# Supplementary Note: Heavy- and light-chain determinants of an antibody Fv directed at YdcR

## The target surface

The binder covered a mixed surface of the putative HTH-type transcriptional regulator YdcR from *Variovorax* sp. PBL-H6: one face of a helix, the loop and short strand after it, and the end of a second helix. All structures here were computed, and every effect on binding is a prediction read from those models, not a measurement.

Target sequence: MPLGSAFPSPLPRATLAGYKAAAMDAVRECFSRATRASSPEGGYFLWLQLPRSVDALALHRLALACNITLAPGQIFSTDRCFTHCVRINFGDGADPRFASALRTVGELVTQLSTN

Starting antibody Fv, heavy and light variable domains: VH: DVQLQESGPSLVKPSQTLSLTCSVTGDSVSLYQWSWIRKFPGNRLEYMGFVDRSGNSDYNPSLKSRISITRDTSKNQYYLDLNSVTTEDTATYYCANGNFGYWGQGTLVTVSA VL: DIVLTQSPATLSVTPGNSVSLSCRASQSVDDDLHWYQQKSHESPRLLIKYASVLVSGIPSRFSGSGSGTDFTLSINSVETEDFGMYFCQQDHSILVTFGGGTKLEIK

Modelled complex:
């Protein structure tokens, strides 16, 4: 499941709002309590700030073993500002694997967390 | 479908510990986050805190010194302990999932001498 | 803490008329604002999530709008089963808070 895709699909505004809501539900339900989510640009992406104990590249490697592709924060900056962040494309929210993929990533975040 | 049911005493004396159980059916308690919310007389709702998927808890700062939320995955239950109660803790107590899409029926707990 | 202020505290309406309920946040919550209905002797029921997304199974006469600090729940053509309490709730911050509620009652 390509949660880290950079290629947004054009969608009706109401459909996109529904996909965002489903993504936020999965994050609120399944991710560690220290996780924060934002959509600072609006549109097709969530930015997740994971617990500081979670390295986004390590998370990405574990997710790949589950056939889930992420966009770890390290690919957005070389100065290590985003090493505990991931970007999620929710534009494919109609894919039935989307919610379960986010749940799996939330489990991996919990496994990587020290507290 | 997920269902939640509160159980515990309906009457607790001041200075005692209020202890409630939420029984979860329809899915495993280990897969999600779970919350406690209470409604005071006068219809005001207060979020109390949650237990997350790793068993870690976070609480409303107003309660942090006297609240504990825990779970038992083998019984598919999670719990509320509120220490040192006063009459101000009289409320209807609800268990709910992390997104508040599923709620228990609520149980009224009266704190009275 | 993010304070949610609901107004009016009580709203009396004749069935068939439309109403709007207000929720104002003390600071921006983006669209992390949700609406609940609670009838007497029932648990709260989620109506609208993320400001404007209608929950499956909720009648289409309910709608939500707003972002940031100002939010509105609208009910077109109120029915007798709609009377009860309405709450807004935010989870933008780690500390979840609820509004003080609006009582919708028959005029």
């Amino acid at each position: 499941m390509p949660l880290g895709s950079a290629f947004p699909s054009p969608l009706p505004r109401a459909t996109l709002a529904g996909y965002k809501a489903a993504a936020m539900d999965a994050v609120r339900e399944c991710f560690s309590r220290a996780t924060r989510a934002s959509s600072p640009e609006g549109g097709y992406f969530l930015w997740l700030q994971l617990p500081r104990s979670v390295d986004a590249l390590a998370l990405h490697r574990l997710a790949l073993a589950c056939n889930i592709t992420l966009a770890p924060g390290q690919i957005f900056s070389t100065d290590r500002c985003f090493t505990h962040c991931v970007r999620i494309n929710f534009g494919d929210g109609a894919d039935p694997r989307f919610a379960s993929a986010l749940r799996t990533v939330g489990e991996l975040v919990t496994q990587l967390s020290t507290n | 479908d997920v269902q939640l049911q509160e159980s515990g005493p309906s009457l607790v004396k001041p200075s005692q510990t209020l202890s409630l159980t939420c029984s979860v059916t329809g899915d495993s308690v280990s897969l999600y986050q779970w919350s406690w919310i209470r409604k005071f007389p006068g219809n005001r709702l207060e979020y109390m805190g949650f237990v997350d998927r790793s068993g870690n808890s976070d609480y409303n700062p107003s309660l942090k010194s006297r609240i504990s939320i825990t779970r038992d995955t083998s019984k598919n239950q999670y719990y509320l302990d509120l220490n040192s109660v006063t009459t101000e803790d009289t409320a209807t107590y609800y268990c709910a999932n992390g997104n508040f899409g599923y709620w228990g029926q609520g149980t009224l707990v009266t704190v009275s001498a | 803490d993010i304070v949610l202020t609901q107004s009016p505290a009580t709203l009396s309406v004749t069935p068939g008329n439309s109403v709007s309920l207000s929720c104002r946040a003390s600071q921006s919550v983006d669209d992390d604002l949700h609406w609940y209905q609670q009838k007497s002797h029932e648990s709260p029921r989620l109506l609208i999530k993320y400001a404007s997304v209608l929950v499956s199974g909720i009648p289409s006469r309910f709608s939500g709008s707003g972002s940031g600090t100002d939010f509105t729940l609208s009910i077109n053509s109120v029915e007798t089963e709609d009377f009860g309490m309405y709450f807004c709730q935010q989870d933008h911050s780690i500390l979840v808070t609820f509004g003080g509620g609006t009582k919708l009652e028959i005029k």

Residues were numbered sequentially along each chain. On the target, the first helix offered Lys20, Ala21, Met24, Asp25, Arg28 and Glu29. The following loop and strand ran from Phe31 to Ser39, with Arg33 and Arg36 adding positive charge, and Thr110, Ser113 and Thr114 lay on the second helix. The starting Fv could not be placed on this surface with confidence. Each mutant was built on the incumbent, the best design so far.

## Light CDR3 and heavy CDR2

The first mutant carried light-chain D91P, in CDR3. The contacts of the original Asp91 were unknown, for want of a reliable model. Assessed with D91P, the binder was predicted to outperform the incumbent, and the mutation was kept. Pro91 packed against target Arg28. An acidic residue might have been expected to suit an arginine, so this contact alone does not explain the gain.

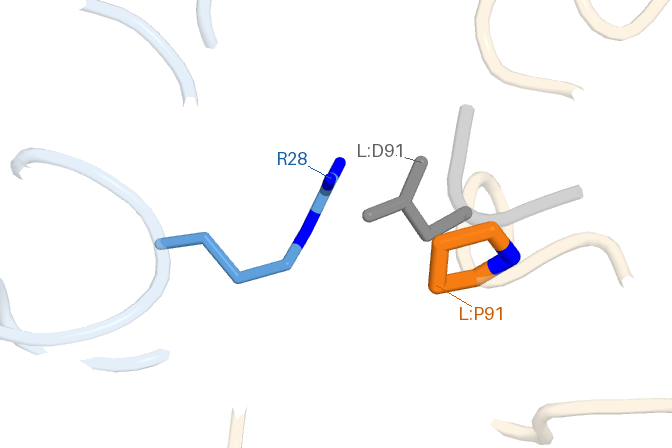
Light-chain D91P near target Arg28, with the old side chain in gray, the new one in orange and target residues in blue. Here and below, any dashes link polar atoms that lie close in one sampled model; the text goes by what most predictions agree on, which may be fewer bonds.

Heavy-chain N56R, in CDR2, replaced an asparagine with no lasting target contact. The change was predicted to be neutral for binding, and Asn56 stayed. Arg56 hydrogen-bonded to target Ser113, an addition that perhaps counted for little on its own.

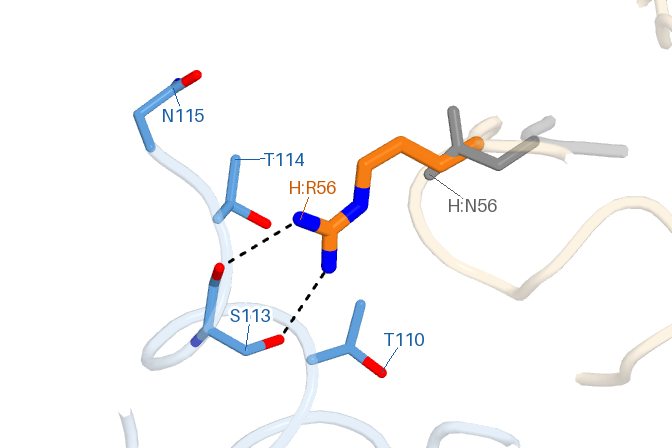
Heavy-chain N56R near target Thr110, Ser113, Thr114 and Asn115.

## Heavy CDR1 at the Ser32–Arg33 loop

Heavy-chain Q33D altered CDR1, where the Gln33 side chain hydrogen-bonded to the backbone of target Arg28 and Phe31. Within the binder, the change was predicted to increase affinity for the target, and Asp33 joined the incumbent. Its side chain packed on Ser32 and hydrogen-bonded to the backbone of Arg33. Heavy Asp52 now also reached Ser32, and heavy Phe50 met Ala34. The shorter, negatively charged side chain probably suited this arginine-flanked loop.

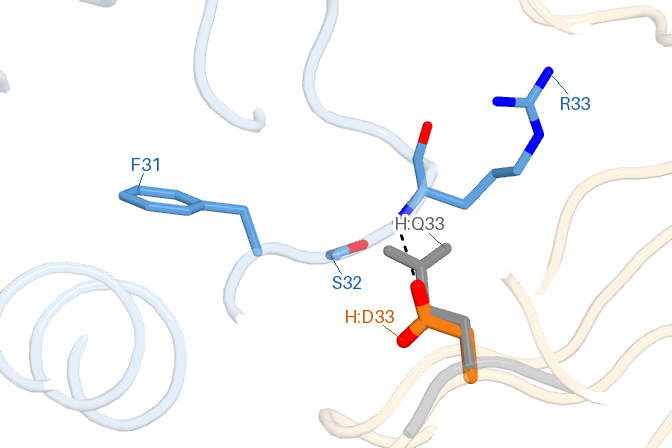
Heavy-chain Q33D near target Phe31, Ser32 and Arg33, with the old binder laid onto the new pose.

The next mutant, heavy-chain D33E, kept the charge but lengthened the side chain that had contacted Ser32 and the Arg33 backbone. With D33E, the hold of the binder on the target was predicted to loosen, and Asp33 was retained. Glu33 formed a salt bridge with Arg33, but the pose shifted and heavy Asp52 lost Ser32. The extra length was the likely problem.

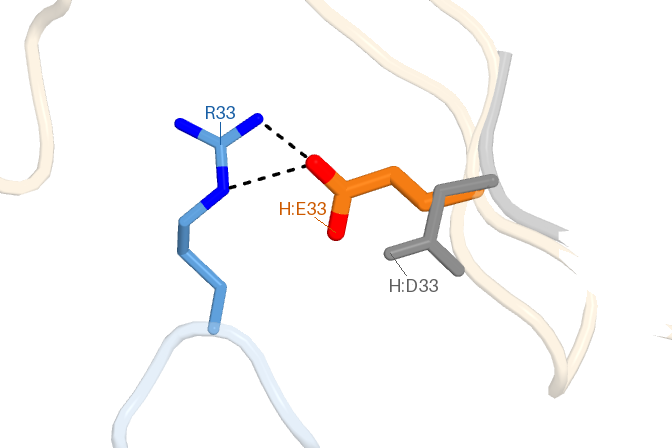
Heavy-chain D33E near target Arg33, with the old binder laid onto the new pose.

## Light CDR2 and the surrounding loops

Light-chain Y50P addressed CDR2. Tyr50 packed on target Met24 and Asp25 and hydrogen-bonded to both the side chain and backbone of Asp25. Assessed with Y50P, the binder was predicted to underperform the incumbent, which kept Tyr50. Pro50 packed on Arg28 instead. Proline has no side-chain polar group to replace the lost hydrogen bonds, a plausible reason for the decline.

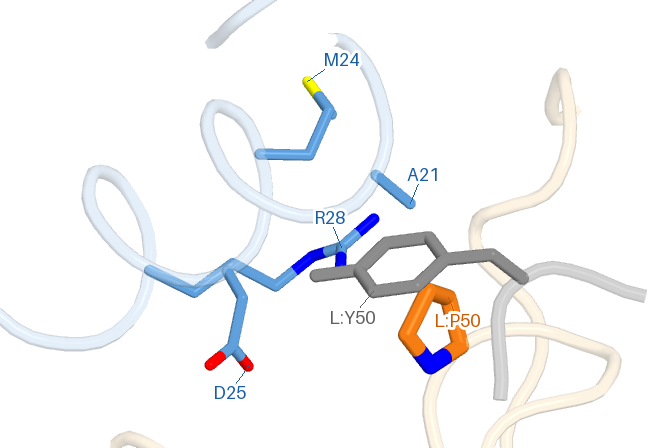
Light-chain Y50P near target Ala21, Met24, Asp25 and Arg28.

A combined mutant carried heavy-chain D33Q and N56R with light-chain P91D and I94P. Asp33 held Ser32 and the Arg33 backbone, while Asn56 only grazed Ser113. Pro91 and Ile94 each made a backbone hydrogen bond to Arg33, and Ile94 also packed on Ala34 and Arg36. The combined change was predicted to hurt binding badly, and none of it was adopted. No reliable placement remained, so the damage cannot be assigned to any one mutation.

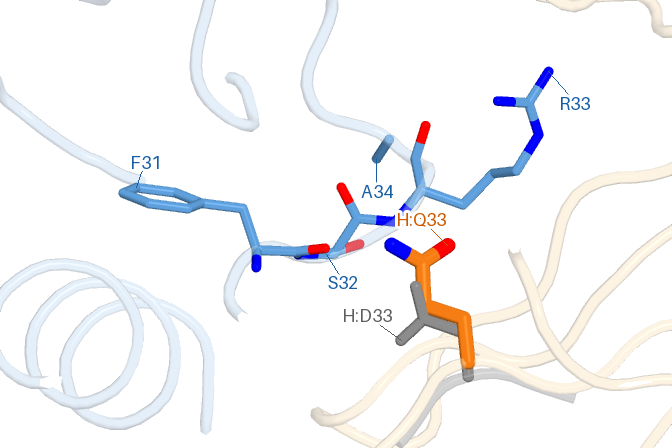
Heavy-chain D33Q from the combined mutant, laid onto the earlier design's pose near target Phe31, Ser32, Arg33 and Ala34.

Heavy-chain F50Y, in CDR2, replaced a phenylalanine packed on target Arg33 and Ala34. Within the binder, the change was not predicted to alter affinity for the target, and Phe50 remained. Tyr50 still packed on Arg33 but lost Ala34. Retention of the aromatic ring may account for the similar result.

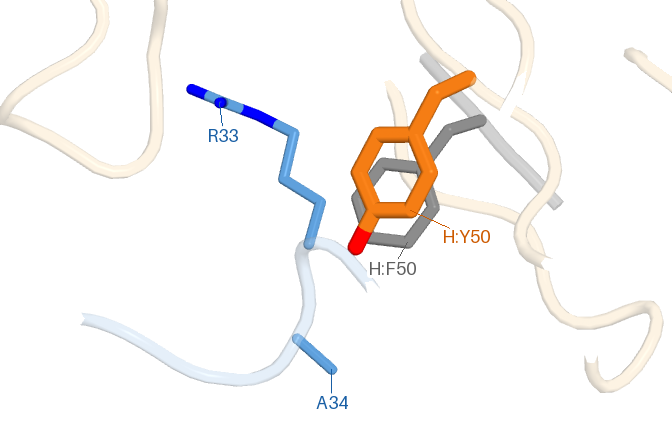
Heavy-chain F50Y near target Arg33 and Ala34.

Light-chain I94D, in CDR3, tested the isoleucine that packed on target Ala34 and Arg36 and whose backbone hydrogen-bonded to Arg33. With I94D, the binder's hold on the target was predicted to loosen, and Ile94 was kept. Asp94 gained a salt bridge with Arg36, yet the Ala34 packing and the backbone hydrogen bonds from light residues 91, 93 and 94 to Arg33 were lost. The new charge pairing probably did not repay those losses.

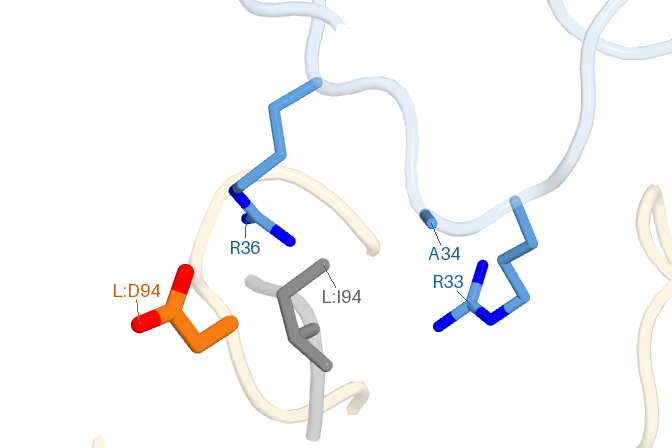
Light-chain I94D near target Arg33, Ala34 and Arg36.

## Heavy CDR1 and light CDR1

Heavy-chain D33W put a large aromatic residue where Asp33 had contacted Ser32 and the Arg33 backbone. Assessed with D33W, the binder was predicted to underperform the incumbent, and Asp33 stayed. Trp33 packed on Arg28 and Arg33 and hydrogen-bonded to the Arg28 backbone, while heavy Asp52 lost Ser32 and heavy Phe50 lost Ala34. Its bulk probably disturbed these neighbors.

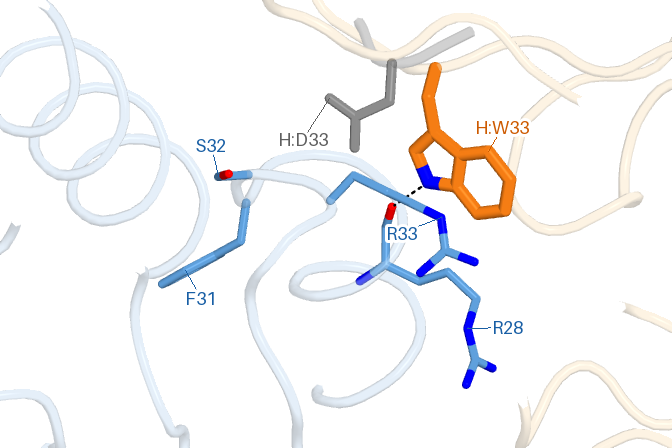
Heavy-chain D33W near target Arg28, Phe31, Ser32 and Arg33.

Light-chain D31N, in CDR1, removed the charge from an aspartate that formed a salt bridge with target Lys20. The change was predicted to help binding, and Asn31 entered the incumbent. Asn31 made only slight contact with Lys20, Ala21 and Met24. The contacts do not explain why giving up a salt bridge was favorable.

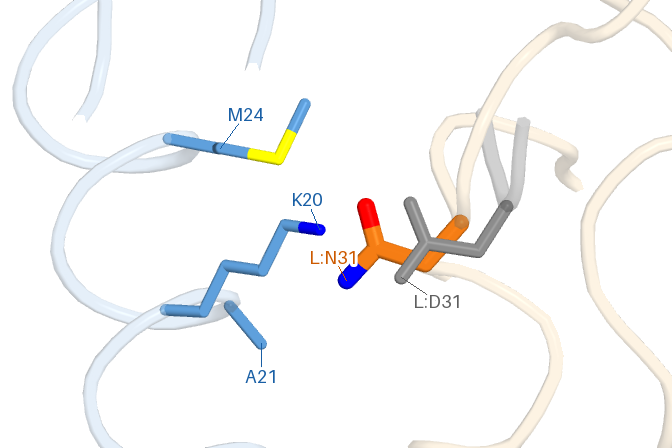
Light-chain D31N near target Lys20, Ala21 and Met24.

Heavy-chain D33L replaced the same Ser32- and Arg33-contacting aspartate with a nonpolar residue. Within the binder, the change was predicted to decrease affinity for the target greatly, and it was not adopted. The modelled complex no longer had a dependable pose. Leucine's side chain can neither carry the charge nor make the hydrogen bond of Asp33, which may be why.

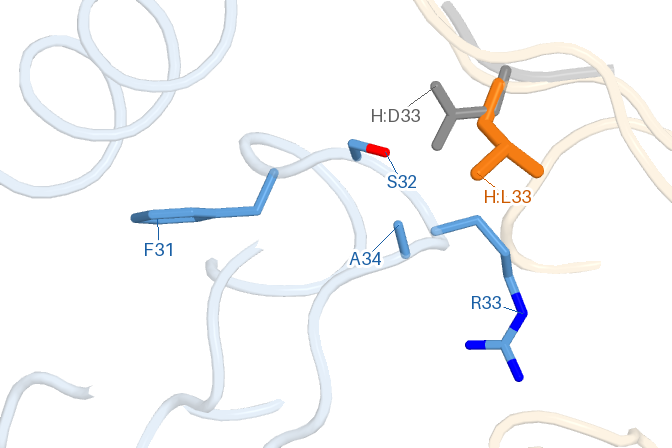
Heavy-chain D33L laid onto the earlier design's pose near target Phe31, Ser32, Arg33 and Ala34.

## Heavy CDR2 and both CDR3 loops

One mutant combined heavy-chain S54G, G98Q and G101A with light-chain H92Y. Ser54 hydrogen-bonded to the Thr110 backbone and packed on Ser113; Gly98 lay close to Arg33, Gly101 had no steady contact, and His92 made light contact with Arg36 and Ala37. With these four mutations, the hold of the binder on the target was predicted to tighten, and all were carried forward. Gln98 packed on Arg28. Tyr92 packed on Ser38 and made a backbone hydrogen bond to Arg36, while Gly54 kept only marginal contact. The larger side chains at 98 and 92 may have helped, but no mutation was tested alone.

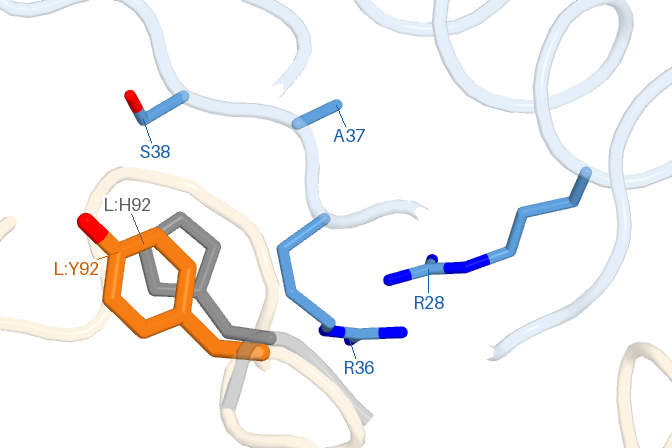
Light-chain H92Y near target Arg28, Arg36, Ala37 and Ser38.

## Light CDR2 and heavy CDR1

Light-chain Y50V returned to the CDR2 tyrosine, which now packed on Ala21, Met24 and Asp25 and hydrogen-bonded to Asp25 and Arg28. Assessed with Y50V, the binder was predicted to underperform the incumbent by a wide margin, and Tyr50 was retained. Val50 still packed on Ala21 and Met24, but its nonpolar side chain could not replace the hydrogen bonds, a likely cause of the loss.

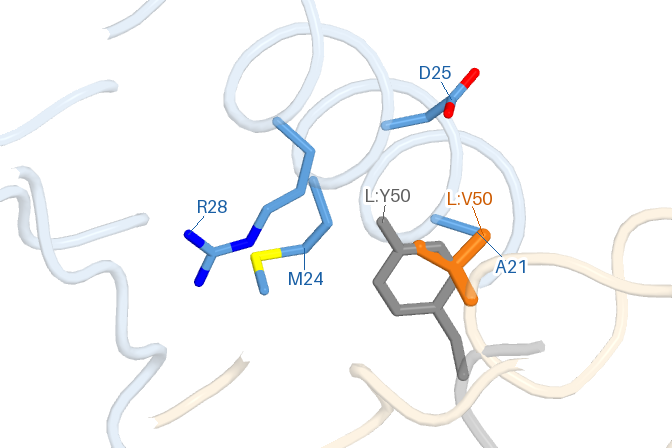
Light-chain Y50V near target Ala21, Met24, Asp25 and Arg28.

Heavy-chain D33Q was then examined alone, replacing the aspartate that contacted Ser32 and the Arg33 backbone. The change was predicted to hurt binding severely, and Asp33 stayed. Gln33 hydrogen-bonded to the backbone of Arg28 and Glu29, the pose shifted, and heavy Asp52 lost Ser32. The longer, uncharged side chain probably fitted this loop poorly.

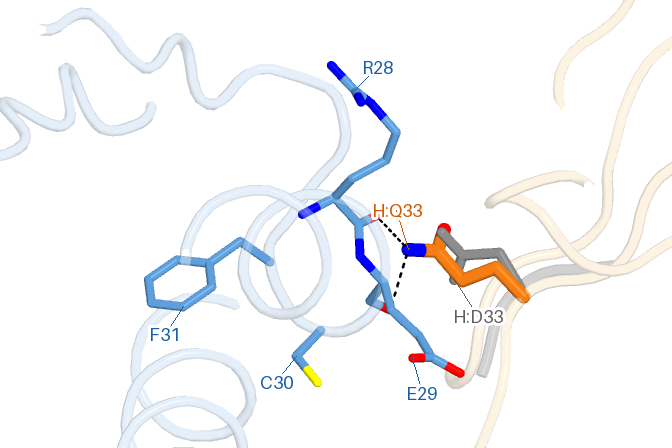
Heavy-chain D33Q near target Arg28, Glu29, Cys30 and Phe31, with the old binder laid onto the new pose.

A light-chain mutant joined D30F, K49Y, Y50R and P91L. Asp30 formed a salt bridge with Lys20, and Lys49, a framework residue, formed one with Asp25. Tyr50 held the helix as before, and Pro91 packed on Arg28 and made backbone hydrogen bonds to Arg33 and Arg36. Within the binder, the combined change was predicted to decrease affinity for the target greatly, and it was discarded. No dependable pose survived. Loss of two salt bridges may have contributed, but the four effects cannot be separated.

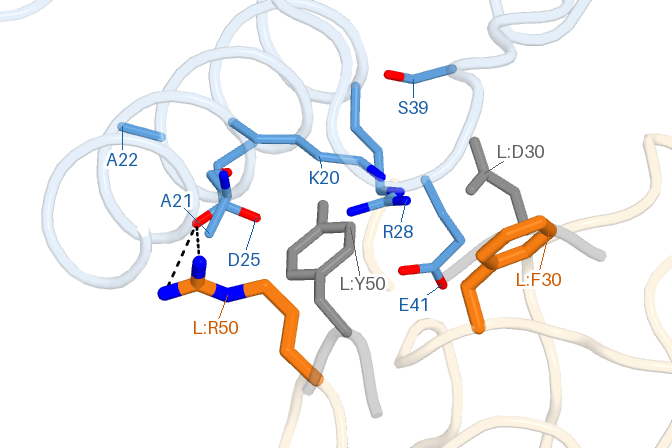
Light-chain Y50R and D30F near target Lys20, Ala21, Ala22, Asp25, Arg28, Ser39 and Glu41.

Light-chain Y50G removed the side chain that packed on Ala21, Met24 and Asp25 and hydrogen-bonded to Asp25 and Arg28. With Y50G, the hold of the binder on the target was predicted to loosen greatly, and Tyr50 remained. Gly50 had no steady target contact, and light Asn31 and Asp32 lost their packing on Lys20 and Met24. Without a side chain, glycine probably left this part of the helix poorly covered.

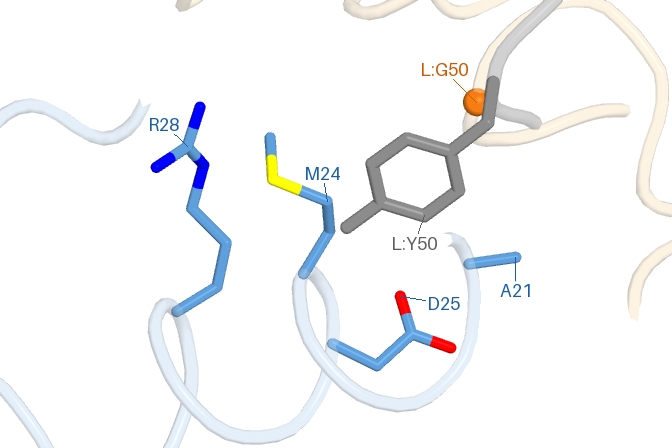
Light-chain Y50G near target Ala21, Met24, Asp25 and Arg28.

Heavy-chain D33N exchanged the Ser32- and Arg33-contacting aspartate for an uncharged residue of similar size. Assessed with D33N, the binder was predicted to underperform the incumbent, and Asp33 was kept. Asn33 bonded to the backbone of Arg28, Glu29 and Phe31, but the pose shifted and heavy Arg53 lost several backbone hydrogen bonds. The missing negative charge was a likely factor.

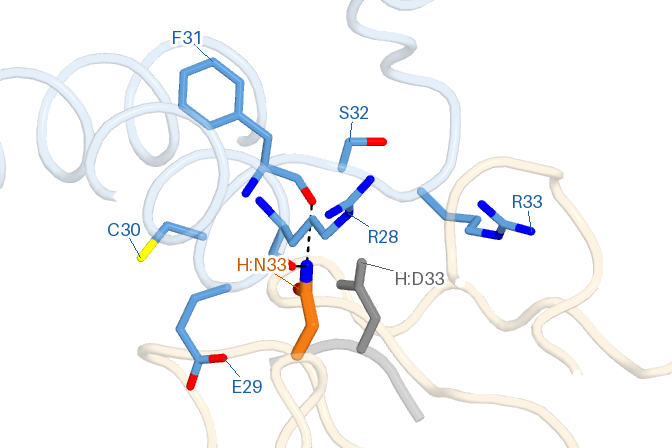
Heavy-chain D33N near target Arg28, Glu29, Cys30, Phe31, Ser32 and Arg33.

## The final interface

The best design overall was the incumbent formed by the combined heavy-chain S54G/G98Q/G101A and light-chain H92Y mutant. It also carried heavy-chain Q33D and light-chain D91P/D31N, and was predicted to bind far better than the starting Fv, with a confidently modelled interface.

Final antibody Fv, heavy and light variable domains: VH: DVQLQESGPSLVKPSQTLSLTCSVTGDSVSLYDWSWIRKFPGNRLEYMGFVDRGGNSDYNPSLKSRISITRDTSKNQYYLDLNSVTTEDTATYYCANQNFAYWGQGTLVTVSA VL: DIVLTQSPATLSVTPGNSVSLSCRASQSVDNDLHWYQQKSHESPRLLIKYASVLVSGIPSRFSGSGSGTDFTLSINSVETEDFGMYFCQQPYSILVTFGGGTKLEIK

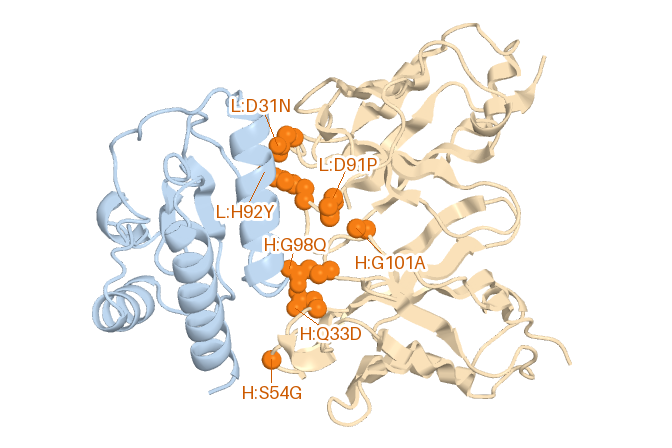
The whole final complex, with the target in pale blue, the binder in pale orange and side chains that differ from the start as orange spheres.

## What this target wants from a binder

The predictions favored a short, negatively charged side chain at heavy position 33, facing Ser32 and Arg33. Glutamate, asparagine, glutamine, tryptophan and leucine all fared worse there, so neither charge nor small size alone seemed enough. At light position 50, they favored tyrosine, which combined packing on the first helix with hydrogen bonds to Asp25 and Arg28; proline, valine and glycine were poor substitutes.

Light Ile94 was favored over aspartate, a warning against trading apolar packing for a salt bridge with Arg36. Heavy position 50 tolerated either phenylalanine or tyrosine, and heavy position 56 appeared permissive. Proline at light 91 and asparagine at light 31 were favored, though their contacts did not show why. Heavy Gln98 and light Tyr92 remain promising but unproven individually, as do the salt bridges of light Asp30 and Lys49, which were disrupted only in combination.